The target is a Roadblock/LAMTOR2 domain-containing protein from a Deltaproteobacteria bacterium.

Target sequence: MTFREILERIVLQTPGALAGAVMAADGIPIDELEREEGSVDLTAVAVEFQRVLDQARKVAGALYGPSGGGLEELILITSVHQLYFRQIDDEFFVTIALKTTGSLGKARYLVRSLLQELRDAL

Starting minibinder sequence: QYRRLTQADIDALYKQQKVVLQFKKENPEKITPEGKKLFKRILYDFGKYVLENGTEGADELIEEHKKELQ

Modelled complex:
């Protein structure tokens, strides 16, 4: 499966999902899908979310060591959007943006169930 | 920090994905730890190029990556 096909499955099957992206750990885009054009500013999300992820990775490193059980998932819920992060491997991650009414649990389930497909697409 | 991707940029990212996927289908024996490093580098380098330059020159870079895969 391509990253596009995987993102389509996650975003289109998750109620209230707005967009998804596969990125390198430094934010370089590999693929991106918006359910509706202009629904989410994924560039702004990516920039600010990277700052949060960097701090979360530092916390995990401080608690558990610099390379061992690194950050695997992060969920950020705000009054505007829900954001789901999942590490694919040591170099790439997927992120899903949802409405506040969106099914975060479904998004997390689909991403986890497709994790091997994401790894194989790399 | 970076510009917003246009639909043309996103379409170019997808075109590169299809090239890498087609190569893997035609050359399953090249799906080794070394081959995977090359695939990841190609995807990363292309994503960086598009983010920095847009789609101008993107088709030429795809052709360069096709040759590098061989």
């Amino acid at each position: 499966m391509t990253f596009r096909e995987i993102l389509e499955r996650i975003v289109l099957q998750t109620p209230g999902a707005l967009a998804g992206a596969v990125m390198a750990a430094d934010g370089i885009p590999i693929d991106e899908l918006e359910r509706e054009e202009g629904s989410v500013d994924l560039t702004a999300v990516a920039v600010e979310f990277q700052r949060v992820l960097d701090q979360a990775r530092k916390v995990a490193g401080a608690l558990y060591g610099p390379s061992g059980g690194g950050l695997e998932e992060l969920i950020l819920i705000t009054s505007v959007h829900q954001l789901y992060f999942r590490q694919i491997d040591d170099e790439f991650f997927v992120t899903i943006a949802l409405k506040t009414t969106g099914s975060l649990g479904k998004a997390r389930y689909l991403v986890r169930s497709l994790l091997q497909e994401l790894r194989d697409a790399l | 920090q970076y510009r917003r991707l246009t639909q043309a940029d996103i379409d170019a990212l997808y075109k590169q994905q299809k090239v890498v996927l087609q190569f893997k289908k035609e050359n399953p024996e090249k799906i080794t730890p070394e081959g995977k490093k090359l695939f990841k580098r190609i995807l990363y380098d292309f994503g960086k190029y598009v983010l920095e330059n847009g789609t101008e020159g993107a088709d030429e870079l795809i052709e360069e990556h096709k040759k590098e895969l061989q």

All structures and outcomes here are computed predictions, and none has been confirmed by experiment.

## Mutant 1: Gln17Asn/Leu51Ala

Judged against the starting design, Gln17Asn/Leu51Ala confers improved predicted binding. In binder helix 1, Gln17 hydrogen bonds to target Asp31 and the backbone of Phe3, Arg4 and Ile30. The shorter Asn keeps only the Ile30 bond and the packing against Phe3. In helix 2, Ala51 touches target Pro29 as Leu did, and elsewhere binder Leu21 now reaches target Thr2.

Smaller side chains may let the helices settle better, though neither mutation can be credited alone. This mutant becomes the template, the design on which further mutations are made.

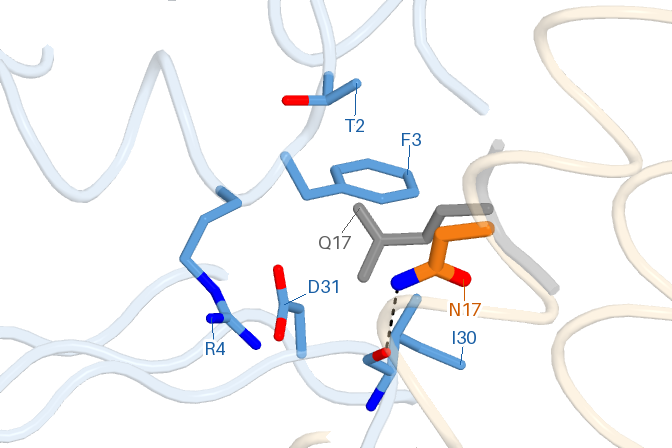
Gln17Asn near target Thr2, Phe3, Arg4, Ile30 and Asp31, with the old side chain gray, the new one orange and target residues blue. In every panel, a dashed line is a polar contact in that particular model; some don't hold up in repeat predictions, and the text doesn't count them.

## Mutant 2: Leu21Ala/Lys24Glu

Incorporating Leu21Ala/Lys24Glu is predicted to reduce affinity sharply. In helix 1, Lys24 hydrogen bonds to the backbone of the target's last residues, Asp120, Ala121 and Leu122, whereas Glu only grazes Ala121. Ala21 also gives up most of the contact with target Thr2. A carboxylate cannot donate hydrogen bonds to backbone carbonyls as lysine does, which plausibly explains part of the loss. The template stays.

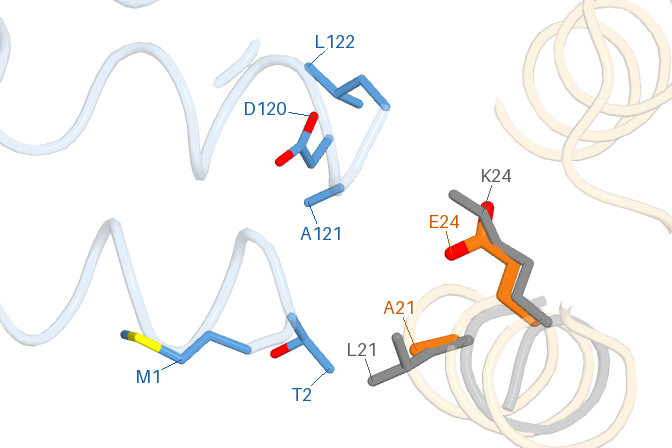
Leu21Ala/Lys24Glu with target Met1, Thr2, Asp120, Ala121 and Leu122.

## Mutant 3: Lys40Ser

The modelled interaction between the target and the Lys40Ser mutant suffers greatly. From helix 2, Lys40 forms salt bridges with target Asp89 and Glu91 and lies against Phe92. Serine keeps the Phe92 contact but loses the bridges. Because this mutation comes alone, it is good evidence that the acidic patch favors a long, positive side chain. Lys40 is retained.

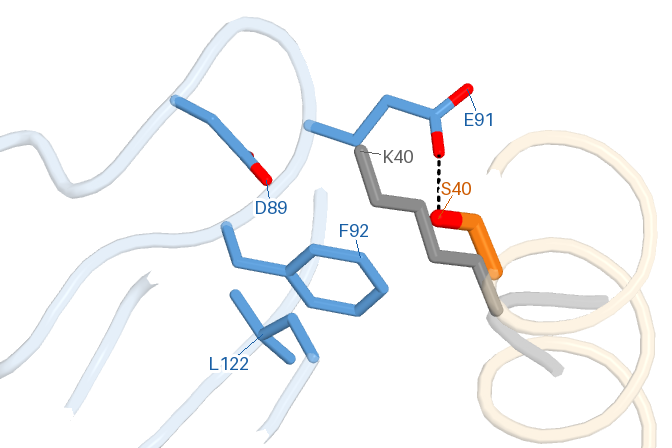
Lys40Ser with target Asp89, Glu91, Phe92 and Leu122.

## Mutant 4: Leu21Ser/Leu43Asp

With Leu21Ser/Leu43Asp, predicted binding weakens severely. In the template, Leu21 touches target Thr2, and Leu43 in helix 2 rests against target Phe3 and Leu122. The mutant cannot be placed reliably on the target, so its contacts are unknown. Burying a charge among hydrophobic groups is costly, making Asp43 a suspect, although Ser21 may contribute. Both are discarded.

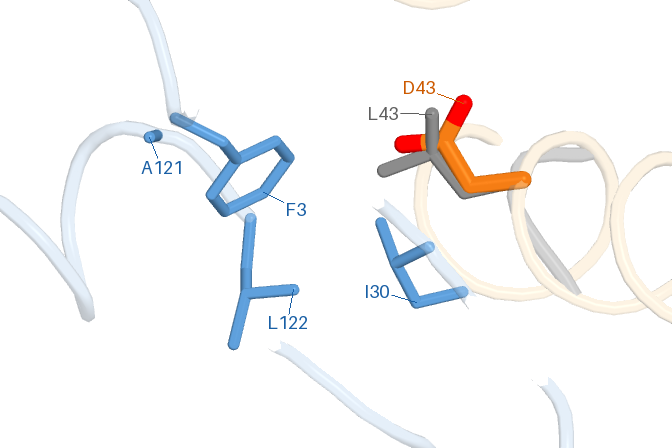
Leu43Asp laid onto the template's pose, near target Phe3, Ile30, Ala121 and Leu122.

## Mutant 5: Tyr2Trp/Leu13Gln

Introduce Tyr2Trp/Leu13Gln and what you get is a large decline in predicted binding. In the binder's opening loop, Tyr2 lies against target Thr43 and Val47, while Trp moves to Gly27 and Ile28. In helix 1, Leu13 covers target Pro29 and Ile30; Gln keeps Ile30 but trades the Pro29 packing for a backbone hydrogen bond.

Binder Arg4 also loses its bond to target Val40, and binder Ala51 leaves Pro29, suggesting a wider disturbance of the fit. The template is unchanged.

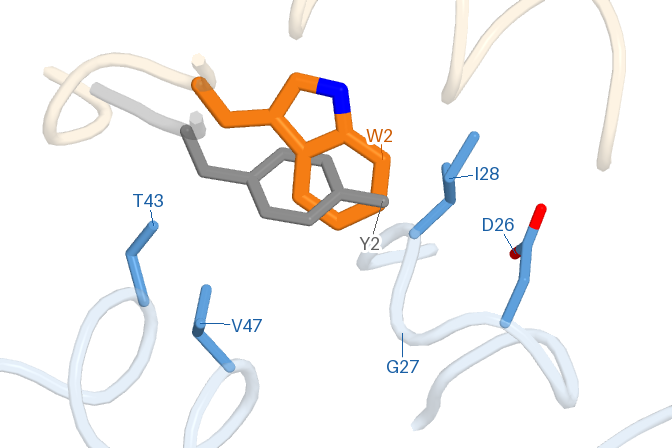
Tyr2Trp with target Asp26, Gly27, Ile28, Thr43 and Val47.

## Mutant 6: Gln7Phe

Compared with the template, Gln7Phe confers essentially no change in predicted binding. Gln7, early in helix 1, only brushes target Glu37, and Phe makes fuller contact with it. An aromatic ring probably gains little from a flexible, charged partner at the rim of the site. The mutation is not carried forward.

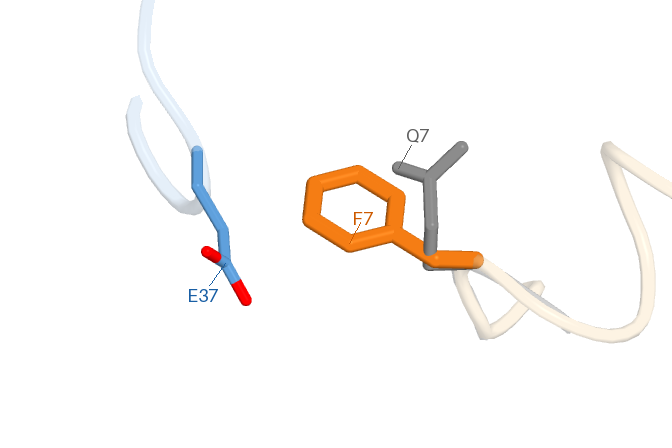
Gln7Phe beside target Glu37.

## Mutant 7: Arg4Leu/Tyr44Phe

Incorporating Arg4Leu/Tyr44Phe is expected to reduce affinity greatly. In the template, the binder's loop residue Arg4 forms a salt bridge with target Asp41 and a hydrogen bond to the Val40 backbone. Tyr44, in helix 2, sits against target Ala24, Asp26 and Ile28 and hydrogen bonds to Asp26. No trustworthy arrangement emerges for the mutant, but neither new side chain can make those polar bonds, so either loss could matter. The template stays.

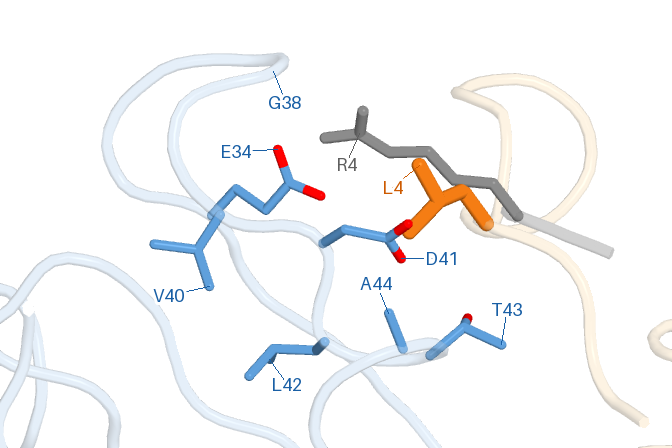
Arg4Leu laid onto the template's pose, near target Glu34, Gly38, Val40 and Asp41.

## Mutant 8: Tyr14Asp/Gly47Val

The computed interaction with the Tyr14Asp/Gly47Val mutant suffers badly. In helix 1, Tyr14 rests on target Thr2 and Arg4; Asp keeps only Arg4 and brings a negative charge near target Asp31. In helix 2, Gly47 scarcely meets the target, whereas Val presses against its Ile28 and Ile30.

Binder Asp11 gains a salt bridge with target Arg4, but binder Leu13 and Ala51 lose target Pro29, and binder Tyr44 loses target Ile28. Repulsion and crowding are both plausible causes, and neither mutation is kept.

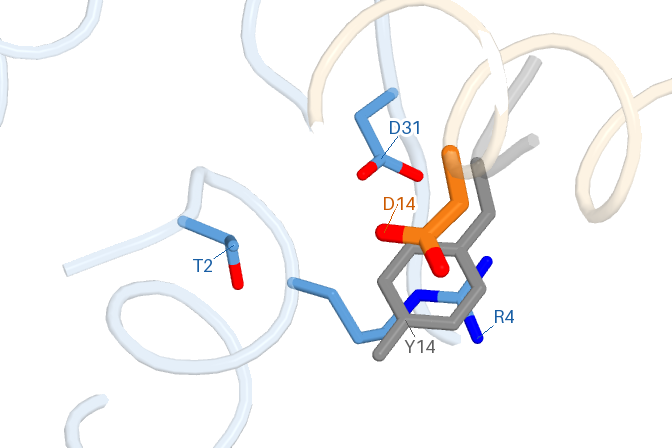
Tyr14Asp with target Thr2, Arg4 and Asp31.

## Mutant 9: Arg4Gln/Leu43Lys

With Arg4Gln/Leu43Lys, predicted binding weakens. Binder Gln4 still touches target Asp41 but lacks arginine's salt bridge and its bond to the Val40 backbone. Lys43 preserves leucine's contacts with target Phe3 and Leu122, adds Ile30, and hydrogen bonds to the backbone of Ala121 and Leu122. Lysine's hydrocarbon stem may partly stand in for leucine, but the gains apparently fail to cover the lost loop bonds or the cost of burying a charge. The template stands.

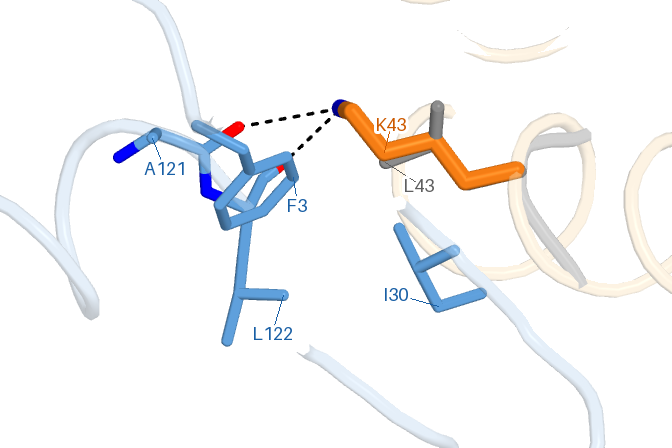
Leu43Lys with target Phe3, Ile30, Ala121 and Leu122.

## Mutant 10: Arg3Asn

Introduce Arg3Asn and the result is a decline in predicted binding. At this loop position, both Arg and Asn make only glancing contact with target Thr43. The neighboring binder Tyr2 loses target Thr43 and Val47, so the loop may shift, but the direct contacts do not explain the result. Arg3 stays.

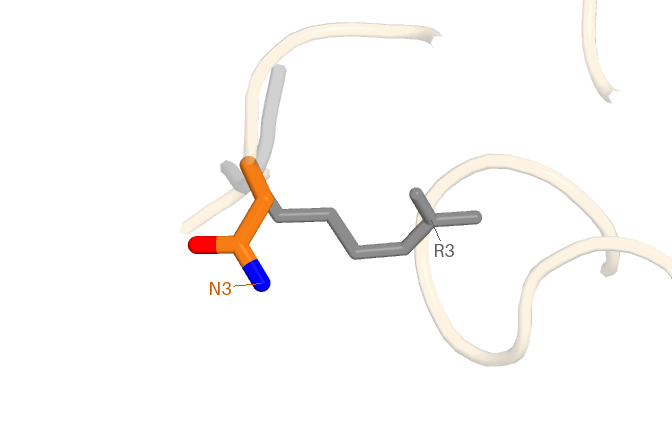
Arg3Asn, with no target residue close enough to be drawn.

## Mutant 11: Ile10Arg

Judged against the template, Ile10Arg confers improved predicted binding. In helix 1, Ile10 simply leans on target Glu32. Arginine keeps that contact and adds salt bridges to Glu32 and Glu34, while its backbone hydrogen bonds to target Arg4. Binder Leu5 also gains Glu32, although binder Tyr2 and Leu13 lose target Val47 and Pro29, respectively.

The likely benefit is a positive charge matched to an acidic target strand. This mutant becomes the template.

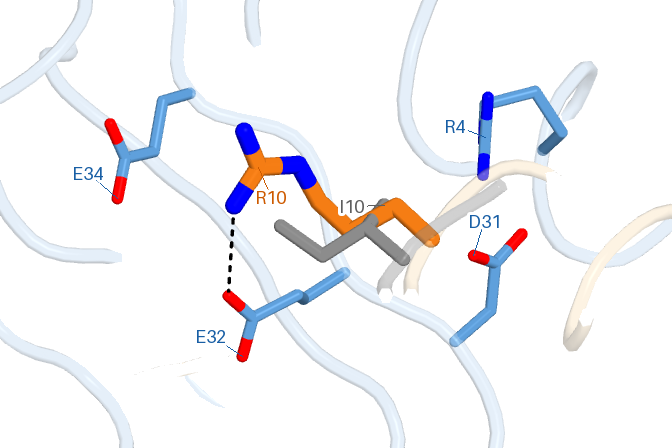
Ile10Arg with target Arg4, Asp31, Glu32 and Glu34.

## Mutant 12: Asn17Leu/Lys40Ile

Incorporating Asn17Leu/Lys40Ile is predicted to reduce affinity steeply, and the mutant's position on the target is uncertain. Leucine cannot reproduce the hydrogen bond from Asn17 to the target's Ile30 backbone, and isoleucine cannot form the salt bridges from Lys40 to target Asp89 and Glu91. The result agrees with Lys40Ser, though it cannot separate the two mutations. Both are dropped.

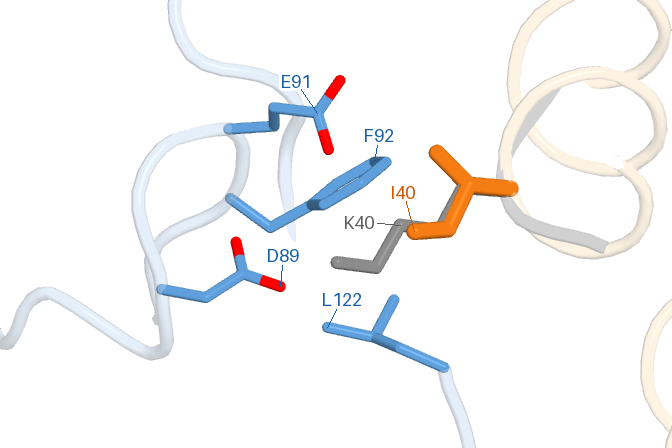
Lys40Ile laid onto the template's pose, near target Asp89, Glu91, Phe92 and Leu122.

## Mutant 13: Arg4Lys/Tyr14Trp

The modelled interaction with the Arg4Lys/Tyr14Trp mutant suffers. In this template, binder Arg4 pairs with target Glu34, bonds to the Val40 backbone and lies along Gly38 and Asp41. Lysine keeps the polar bonds but loses the packing. Trp14 holds target Arg4 but loses tyrosine's contact with Thr2. Since charge and aromatic character are preserved, shape probably matters at one or both positions. The template is retained.

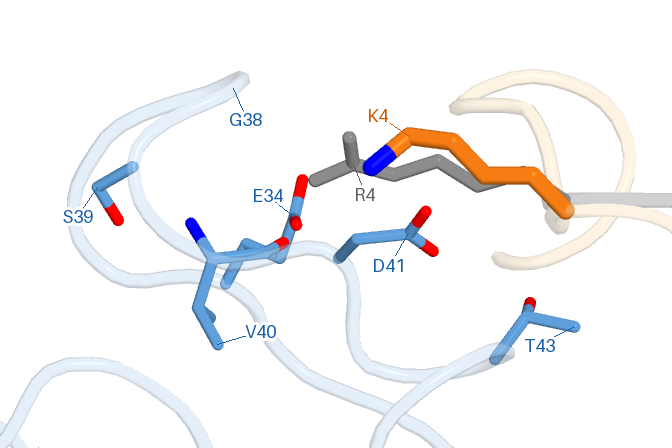
Arg4Lys with target Glu34, Gly38, Val40 and Asp41.

## Mutant 14: Tyr2Val/Tyr14Leu

With Tyr2Val/Tyr14Leu, predicted binding improves. By now binder Tyr2 only skims target Thr43, and Val makes no consistent contact. Leu14 touches target Thr2 and Arg4 just as tyrosine did. Neither position appears to need an aromatic ring, but the contacts do not explain the gain or show which mutation supplies it. Both enter the template.

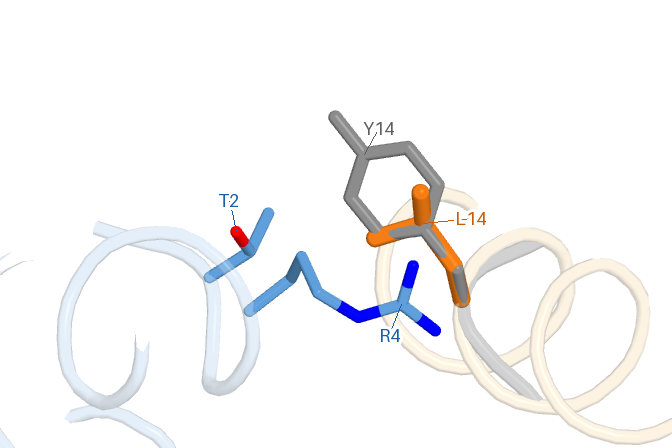
Tyr14Leu with target Thr2 and Arg4.

## Mutant 15: Arg10Glu/Tyr44His

Introduce Arg10Glu/Tyr44His and you get a steep decline in predicted binding. Glu10 gives up the salt bridges with target Glu32 and Glu34. It pairs with target Arg4 and bonds to the Glu32 backbone, but sits near the like charges of Asp31 and Glu32. His44 retains tyrosine's contacts, including the bond to target Asp26.

Elsewhere, binder Arg4 and Lys18 gain target Asp41 and Thr2, respectively, while packing on target Leu122 and Pro29 diminishes. Charge reversal at position 10 is the likelier cause, given Ile10Arg, but it is not isolated here. The template stays.

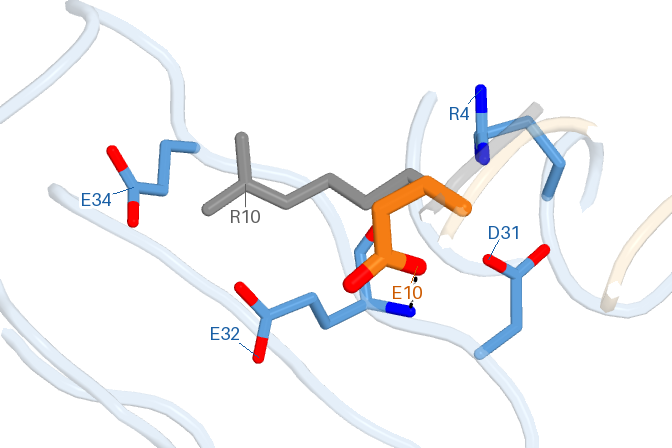
Arg10Glu with target Arg4, Asp31, Glu32 and Glu34.

## Mutant 16: Asn17Ile/Ala51Ile

Relative to the template, Asn17Ile/Ala51Ile confers greatly diminished predicted binding. The template's Asn17 now nestles against target Thr2 and Phe3 and bonds to the Phe3 backbone, while Ala51 touches target Pro29. The mutant yields no dependable complex. Isoleucine removes the amide at 17 and adds branched bulk at 51, and either might spoil a close fit. Neither is kept.

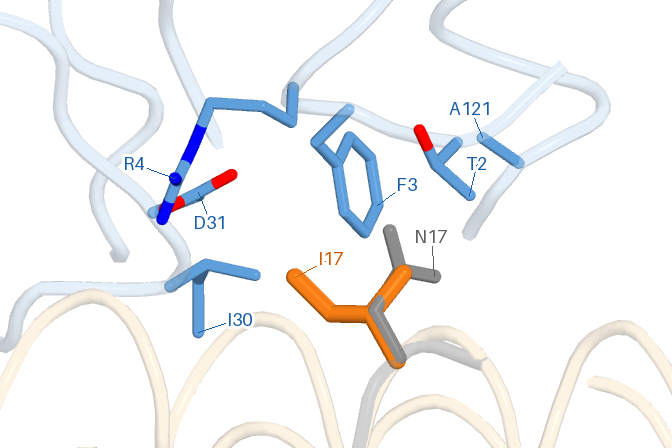
Asn17Ile laid onto the template's pose, near target Thr2, Phe3, Arg4, Ile30 and Asp31.

## Mutant 17: Leu13Lys/Leu14Glu

Incorporating Leu13Lys/Leu14Glu is expected to reduce affinity. Lys13 exchanges leucine's packing against target Ile30 and Asp31 for a salt bridge with Glu32 and a bond to the Pro29 backbone. Glu14 keeps target Arg4, loses Thr2 and approaches the like charge of Asp31. Binder Arg4 and Ala51 also lose their links to target Val40 and Pro29.

As in the mutants carrying Gln13 and Asp14, lost packing and repulsion may outweigh new polar bonds. The template is unchanged.

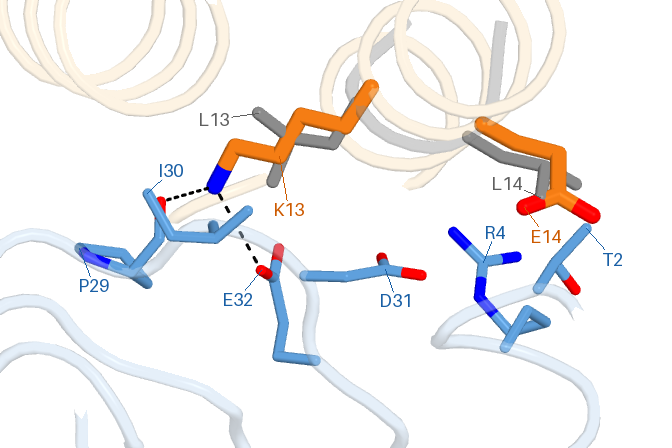
Leu13Lys/Leu14Glu with target Thr2, Arg4, Pro29, Ile30, Asp31 and Glu32.

## Mutant 18: Asn17Tyr/Leu43Ala

The predicted interaction with the Asn17Tyr/Leu43Ala mutant suffers heavily, and its geometry is too uncertain to read. In the template, both positions meet target Phe3, and Leu43 also reaches target Ile30 and Leu122. Tyrosine may be too large for the space asparagine occupies, while alanine is probably too short to cover the hydrophobic patch. Both are set aside.

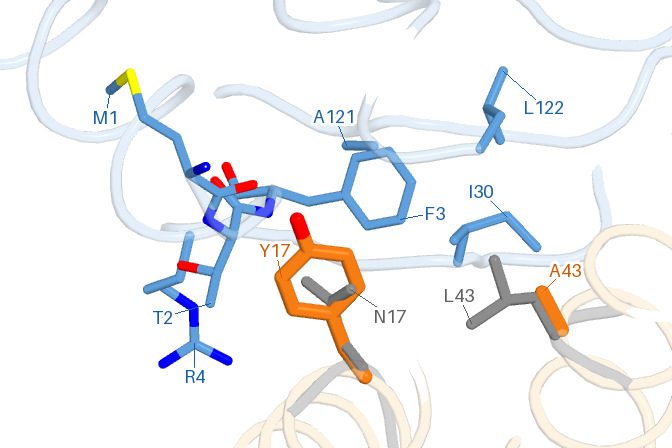
Asn17Tyr/Leu43Ala laid onto the template's pose, near target Thr2, Phe3, Ile30 and Leu122.

## Mutant 19: Lys40Leu/Leu43Met

With Lys40Leu/Leu43Met, predicted binding weakens drastically, again without a reliable placement. Methionine is a fairly conservative replacement for the leucine facing target Phe3, Ile30 and Leu122, whereas Leu40 removes the charge that pairs with target Asp89 and Glu91. Lys40Ser makes the lost charge the stronger suspect, though Met43 is not tested alone. The template stays.

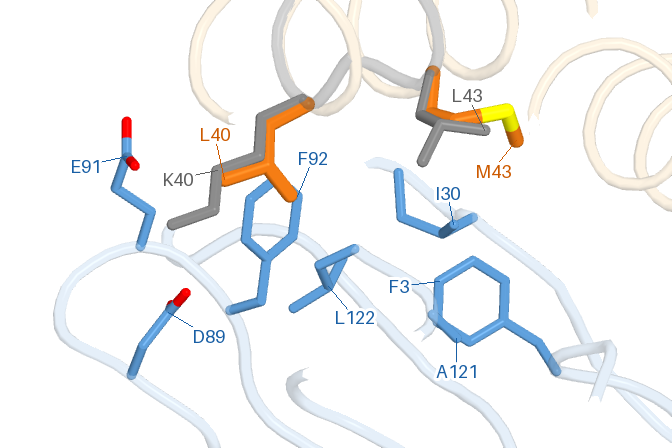
Lys40Leu/Leu43Met laid onto the template's pose, near target Phe3, Ile30, Asp89, Glu91, Phe92 and Leu122.

## What the target wants from a binder

The best design is mutant 14, which carries Tyr2Val/Ile10Arg/Tyr14Leu/Gln17Asn/Leu51Ala relative to the start. Its predicted binding is far better than the starting design's, and its interface is modelled with confidence.

Final sequence: QVRRLTQADRDALLKQNKVVLQFKKENPEKITPEGKKLFKRILYDFGKYVAENGTEGADELIEEHKKELQ

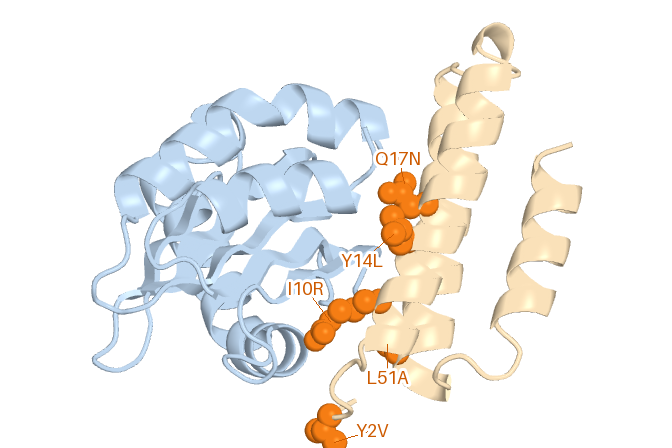
The whole final complex, with the target pale blue, the binder pale orange and side chains that differ from the start shown as orange spheres.

The predictions favor long, positive side chains facing the target's acidic patches. Single mutations give the clearest support for binder Lys40 against target Asp89 and Glu91, and for binder Arg10 against target Glu32 and Glu34. Binder Arg3 is also preferred to Asn, for reasons that remain unclear. Paired mutations suggest keeping binder Arg4 for target Glu34 and the loop around Val40, and binder Lys24 for the target's C-terminal backbone.

Between these charges, the predictions favor close packing, though this evidence also comes from pairs. Binder leucines suit position 13 against target Ile30, position 14 against target Thr2 and Arg4, and position 43 against target Phe3, Ile30 and Leu122. A small amide at binder position 17 bonds to the target backbone and works well together with Ala51 beside target Pro29. Binder Tyr44 offers both a ring and a hydrogen bond to the surface around target Asp26.

The changes to avoid, as modelled, are removing the charge at binder position 40, placing acids at 10, 14, 24 or 43, making 13 polar, and putting hydrophobic or bulky residues at 17. Extra contact alone, such as that of binder Phe7 at the rim, need not improve predicted binding.